A minibinder against a cytosolic protein from Bacillus coahuilensis

A histidine on a loop, beside a face of beta strands, is the landmark of this site on a cytosolic protein from Bacillus coahuilensis. The binder is a helical protein of 63 residues. All structures and binding effects described here are inferred by computation, not observed.

Target sequence: MAFRDMFRRFQQECETSDHHKENTLQTHYYKASVDHVFQSVESLIKANGYTIQTVSKEHGEIMAGKGKVFLVSTILVLRPFEVAVDFKLTTDKGSLTGAYPKLRGEIEEFYKMLDKDLTLVKR

Starting design: NILEDRIKSNIKQIKKMIKDIKDIDDDDDDDDDKKKKKIKQLMKTISAFISTIAKIINKYYLP

Modelled complex:
């Protein structure tokens, strides 16, 4: 067991990015209108038990909470019908077995649900 | 351009949240635990807006 892998397990935040080392955490891009993407992301967040705090098309963000978990989704229109969706989850609550795997699993499920509703272009 | 406008808007919100933190810190009616929770939530939101700016820059400048 690599010492660095054990340390990551206890990290209390997990986010996506274009070139993330973990393939399942690489940013998803969708061929859809920005309005459709916002609606889809908002709906999946609610379906997963989160309470929406902010929806801002102007800032390109949706913020939500579920217990000690804070969620941010970043939605960026790169060009017509090419919309990037990123997620960042943060928690105040540590875990005896590590918080990171749960946060990662939630993001993976978010993308799985989005891919069903929207047309994935790349990641 | 649209990306610049979003960066400017996020910066405005960061500035507003910093002011809100100062106002919370000056409020003598709230106990210290309430202040800490409010400030902590604002810091998380600020961090999120900073992360959004970074993602815009990376996607626009480093495609």
């Amino acid at each position: 067991m690599a010492f660095r892998d054990m340390f990551r397990r206890f990290q209390q935040e997990c986010e996506t990015s274009d070139h993330h080392k973990e393939n399942t955490l690489q940013t998803h891009y969708y061929k859809a209108s920005v309005d459709h993407v916002f609606q889809s992301v908002e709906s999946l967040i609610k379906a997963n038990g989160y309470t929406i705090q902010t929806v801002s098309k102007e800032h390109g963000e949706i913020m939500a909470g579920k217990g000690k978990v804070f969620l941010v989704s970043t939605i960026l229109v790169l060009r017509p019908f090419e919309v990037a969706v990123d997620f960042k989850l943060t928690t105040d609550k540590g875990s005896l077995t590590g918080a990171y795997p749960k946060l990662r699993g939630e993001i993976e499920e978010f993308y799985k649900m989005l891919d069903k509703d929207l047309t994935l272009v790349k990641r | 351009n649209i990306l610049e406008d979003r960066i400017k808007s996020n910066i405005k919100q960061i500035k507003k949240m910093i002011k809100d933190i100062k106002d919370i810190d000056d409020d003598d009616d709230d106990d210290d635990d309430k202040k800490k929770k409010k400030i902590k939530q604002l810091m998380k939101t600020i961090s999120a807006f900073i992360s959004t700016i970074a993602k815009i820059i990376n996607k626009y400048y480093l495609p």

The binder's first helix meets that histidine, the target's His59. Its second helix crosses the target's hydrophobic Met63, Phe70, Val72 and Leu76, with lysines reaching the target's Asp92 at one end and Asp18 and Asp86 at the other. Mutations are always in the binder, and each variant is built on the current lead, initially the starting design.

In p.Arg6Ile/p.Ser9Asp, the outgoing arginine hydrogen-bonds to the target's Ile75 backbone, and the serine to its Glu58 and His59. The interaction is predicted to suffer, and no reliable pose emerges. Isoleucine cannot donate a side-chain hydrogen bond and aspartate may repel the target's Glu58, so either could be responsible.

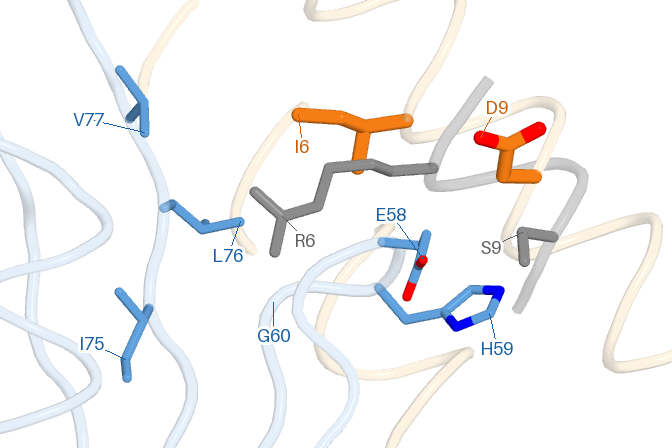
The p.Arg6Ile/p.Ser9Asp site near target Glu58, His59 and Ile75, with old side chains gray, new ones orange and target residues blue. Throughout, dashed lines are the polar contacts of just the one model drawn; the discussion ignores those that don't recur across predictions.

Mutation p.Asn58Glu replaces an asparagine with no steady target contact. Predicted binding improves, making this the current lead. The glutamate rests against the target's Ser17 and Asp18 and hydrogen-bonds to the Asp18 backbone, while binder Lys55 gains a salt bridge to target Glu15. Anchoring this loop apparently outweighs the like charges of target Asp18 and Asp86 nearby.

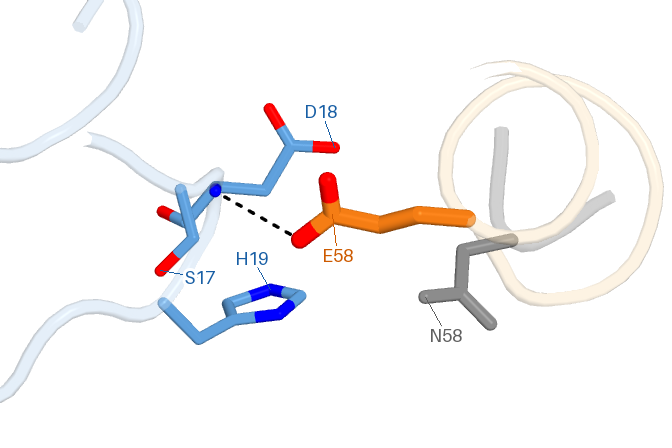
Mutation p.Asn58Glu beside target Ser17, Asp18 and His19.

Variant p.Ser9His/p.Ile56Met/p.Glu58His changes that glutamate, a serine bonded to target Glu58, and an isoleucine touching target Leu76. It should bind less avidly than the current lead, and it cannot be placed with confidence. Loss of the loop anchor is one plausible cause among the three changes.

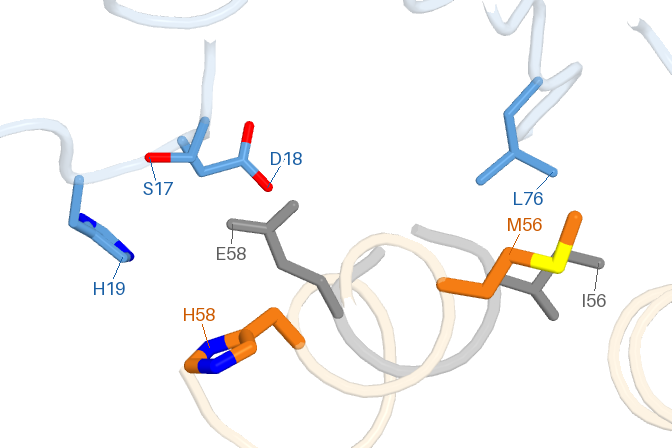
Mutations p.Ile56Met/p.Glu58His with target Ser17, Asp18, His19 and Leu76.

In p.Lys44Arg/p.Tyr60Phe, the original lysine touches target Phe70 and pairs with Asp92, while the tyrosine contacts target Leu76 and Leu78 and bonds to the Val77 backbone. The computed effect is neutral, so the lead stays. Arginine reproduces the lysine's contacts, and phenylalanine keeps only Leu78, suggesting that the tyrosine hydroxyl is dispensable here.

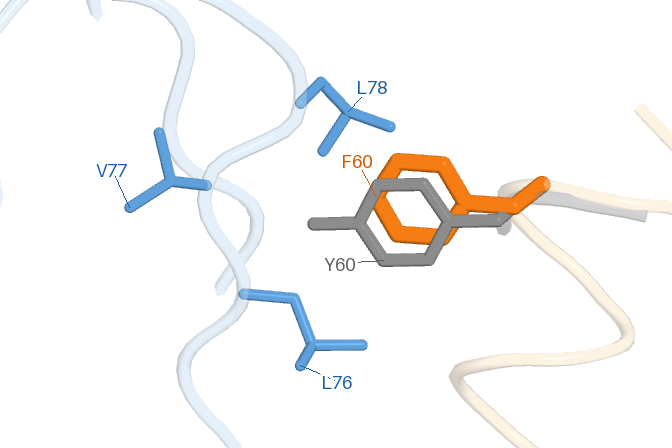
Mutation p.Tyr60Phe against target Leu76, Val77 and Leu78.

Variant p.Phe49Trp/p.Thr52Ile replaces a phenylalanine lying on target His59, Glu61 and Met63, and a threonine that bonds to Glu61 and touches Thr74. It is predicted to perform on par with the current lead and is not kept. Tryptophan leaves His59, and isoleucine trades the hydrogen bond for contact with target Val72. Added packing may offset those losses.

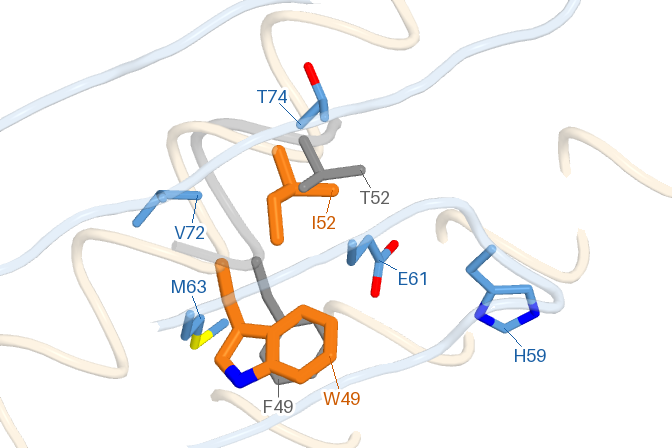
Mutations p.Phe49Trp/p.Thr52Ile over target His59, Glu61, Met63, Val72 and Thr74.

Variant p.Lys15Ile/p.Phe49His/p.Tyr60Phe alters the same two aromatic residues and a lysine without steady target contact. The modelled interaction is essentially unaffected, leaving the lead in place. Ile15 makes no steady contact, and Phe60 again holds only target Leu78. His49 gives up target Met63 but keeps His59 and bonds to Glu61, perhaps an even exchange.

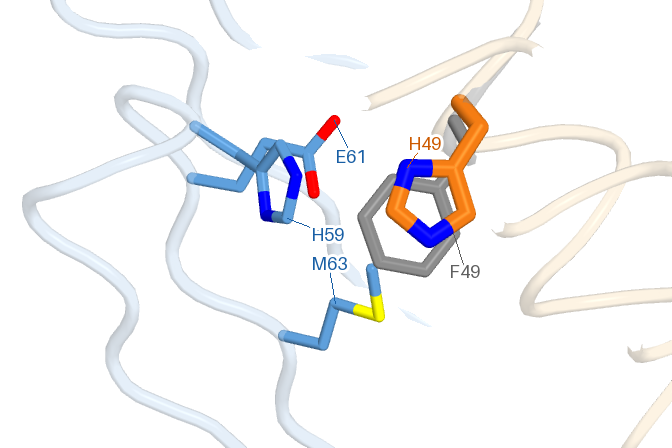
Mutation p.Phe49His beside target His59, Glu61 and Met63.

In p.Met43Asp/p.Thr45His/p.Ser47Asp, the old methionine has no steady partner, the threonine touches target Met63, and the serine grazes target Lys88. Predicted binding improves, and all three mutations enter the current lead. The new side chains make much the same contacts, which leaves the gain unexplained, although binder Arg6 now leans on target His59.

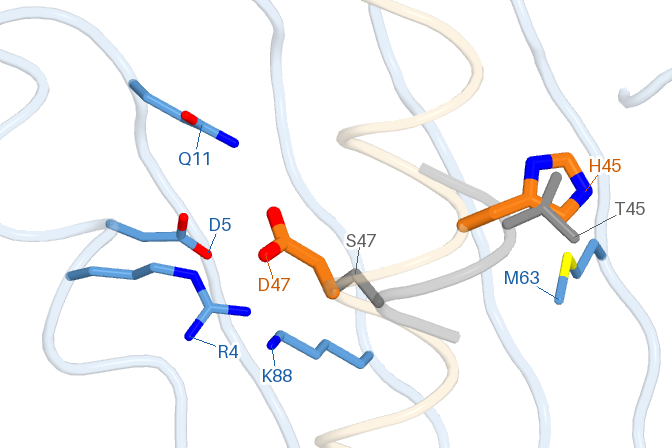
Mutations p.Thr45His/p.Ser47Asp with target Arg4, Asp5, Gln11, Met63 and Lys88.

Variant p.Ser51Ile/p.Ala54Phe enlarges a serine that brushes target Glu15 and Lys88 and an alanine with no steady contact. It is expected to bind less avidly than the current lead. Ile51 reaches target Val72 and Lys88, Phe54 finds no partner, and binder Arg6 loses its packing on target His59. The extra bulk may shift the binder's seating.

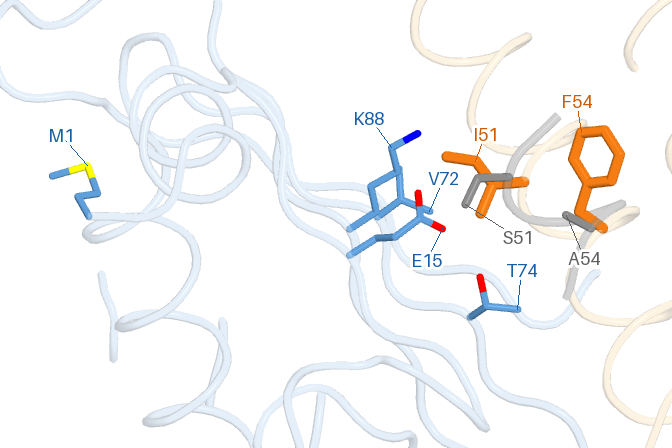
Mutations p.Ser51Ile/p.Ala54Phe with target Glu15, Val72, Thr74 and Lys88.

Mutation p.Lys44Glu reverses the charge of the lysine touching target Phe70 and Asp92. The predicted effect is neutral, and the mutation is not kept. Glutamate loses the salt bridge but stays against Phe70. Lysine, arginine and glutamate all provide that contact, so charge seems to matter little here.

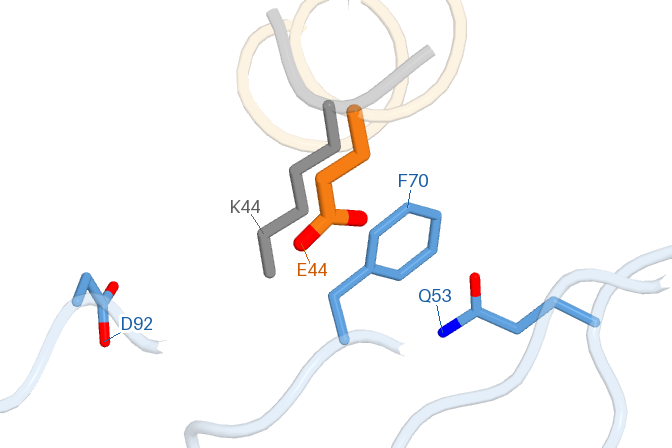
Mutation p.Lys44Glu near target Gln53, Phe70 and Asp92.

Mutation p.Glu58Leu replaces the glutamate that touches target Ser17 and bonds to the Asp18 backbone. The variant performs far worse than the current lead in prediction, with no dependable pose. Leucine removes the charge repulsion but cannot form that bond, which suggests the polar anchor matters more.

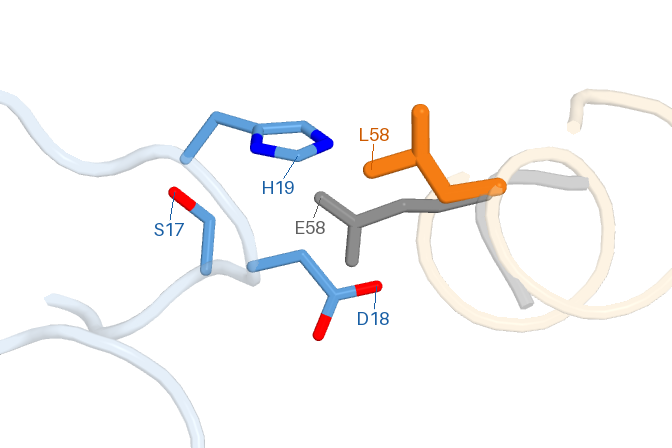
Mutation p.Glu58Leu laid onto the earlier design's pose, beside target Ser17, Asp18 and His19.

In p.Ser9His/p.Asp43Leu/p.Tyr60Asn, the serine bonds to target His59, the aspartate has no steady partner, and the tyrosine holds target Val77 and Leu78. The computed interaction suffers. His9 still bonds to His59, but neither Leu43 nor Asn60 makes steady contact. Since phenylalanine is tolerated at position 60, losing the ring is a plausible but unisolated cause.

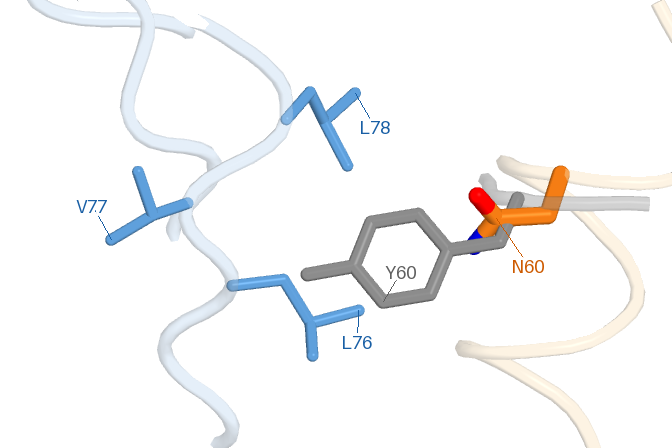
Mutation p.Tyr60Asn beside target Leu76, Val77 and Leu78.

Mutation p.Asp47Ser restores the original residue in place of an aspartate that only skims target Lys88. Predicted binding deteriorates versus the current lead. Serine has no steady contact, and the pairings of binder Lys55 with target Glu15 and binder Arg6 with target His59 weaken or disappear. The aspartate thus appears to contribute to the earlier gain, perhaps through longer-range attraction.

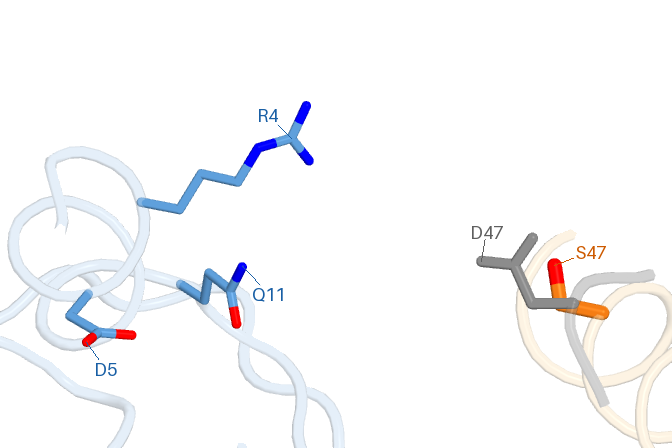
Mutation p.Asp47Ser with target Arg4, Asp5 and Gln11.

Mutation p.Asp47Lys puts a positive charge at the same lightly touching position. This binder should bind less avidly than the current lead. Lysine finds no steady partner, and binder Arg6 again loses its packing on target His59. Both replacements fit a preference for negative charge near target Lys88, though direct contacts do not establish it.

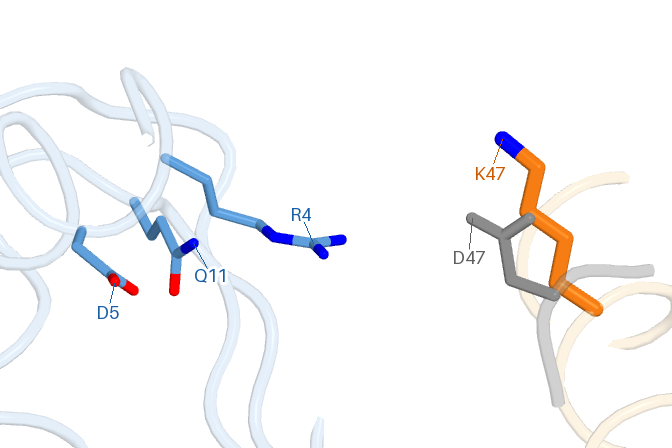
Mutation p.Asp47Lys with target Arg4, Asp5 and Gln11.

In p.Arg6Gln/p.His45Phe/p.Ile56Gln, the outgoing arginine bonds to target His59 and forms a salt bridge with Glu61, while the histidine touches target Met63 and the isoleucine Leu76. The predicted effect is negative. Each replacement retains its packing partner, but Gln6 lacks the arginine's polar bonds, and binder Ser9 loses its bond to His59. A looser hold on that loop may be responsible.

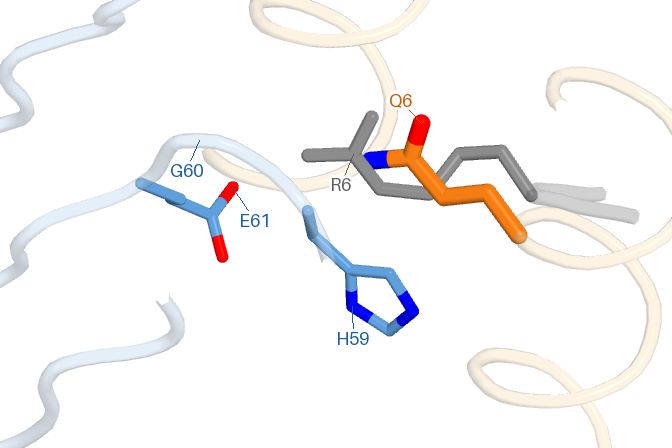
Mutation p.Arg6Gln beside target His59, Gly60 and Glu61.

Mutation p.Arg6Thr changes only that arginine, with its links to target His59 and Glu61. The variant is predicted to perform far worse than the current lead. Threonine still touches His59 and keeps a backbone hydrogen bond, but the salt bridge is gone. Together with the isoleucine and glutamine variants, this points to a need for arginine's reach and charge.

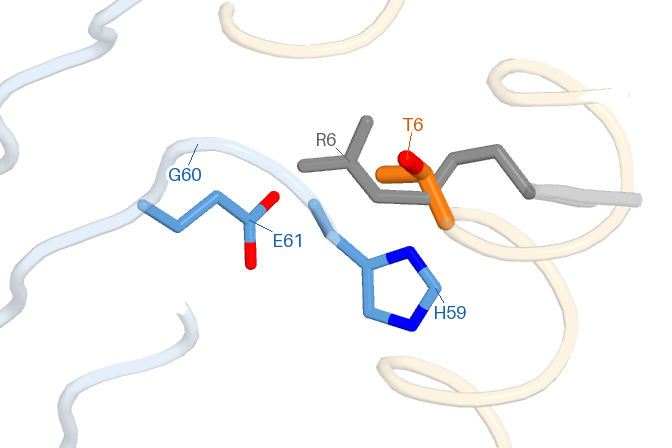
Mutation p.Arg6Thr beside target His59, Gly60 and Glu61.

Variant p.Asn10Leu/p.Phe49His replaces an asparagine that has no steady contact in the lead and a phenylalanine now just grazing target Glu61. The modelled interaction benefits greatly, and this becomes the current lead. Leu10 and Ser9 of the binder settle against target His59, His49 bonds to target Glu61, and Arg6 shifts to the target's Glu58 backbone. His49 appears earlier in a neutral variant, hinting that leucine matters, but neither mutation is tested alone.

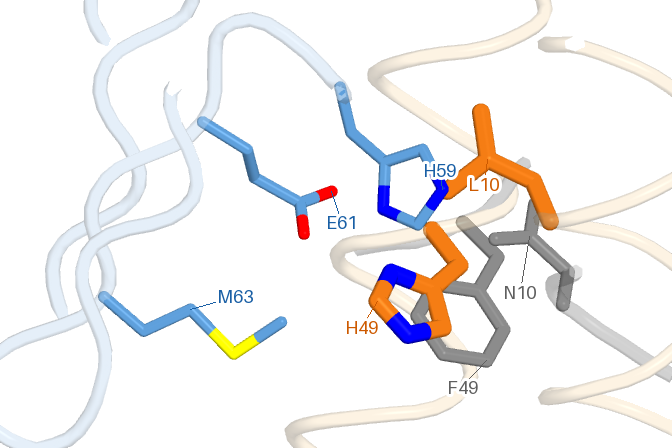
Mutations p.Asn10Leu/p.Phe49His with target His59, Glu61 and Met63.

The best design overall carries p.Asn10Leu/p.Met43Asp/p.Thr45His/p.Ser47Asp/p.Phe49His/p.Asn58Glu. It has a confidently modelled interface and is predicted to bind far better than the starting design.

Final sequence: NILEDRIKSLIKQIKKMIKDIKDIDDDDDDDDDKKKKKIKQLDKHIDAHISTIAKIIEKYYLP

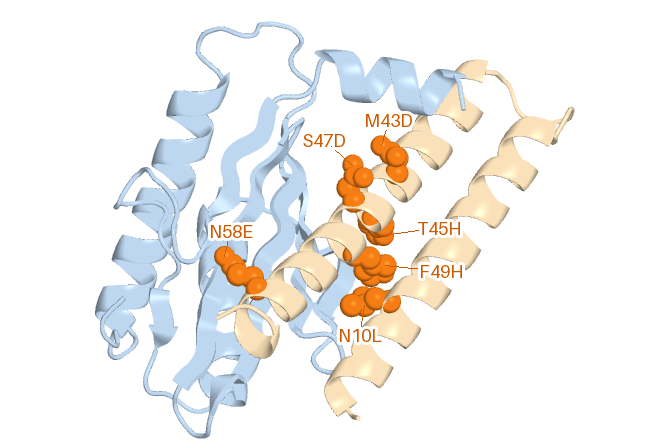
The final complex, with the target pale blue, the binder pale orange and side chains that differ from the start as orange spheres.

The predictions favor a binder that holds the loops on both sides of the strands. Around target His59 and Glu61, they favor binder Arg6, with Ser9, Leu10 and His49 in support. At target Asp18, they favor the hydrogen-bonding binder Glu58, beside Lys55 and Lys59, which reach the target's acidic patch but are never varied. Between these anchors, binder His45, Ala48 and Ile56 cover the hydrophobic surface. Binder position 47 does best with aspartate, and position 60 appears to need an aromatic ring, while 44 tolerates either charge and 52 accepts isoleucine alongside Trp49. The predictions argue against shortening Arg6, making position 58 hydrophobic, removing the negative charge at 47, or adding bulk at 51 and 54 together.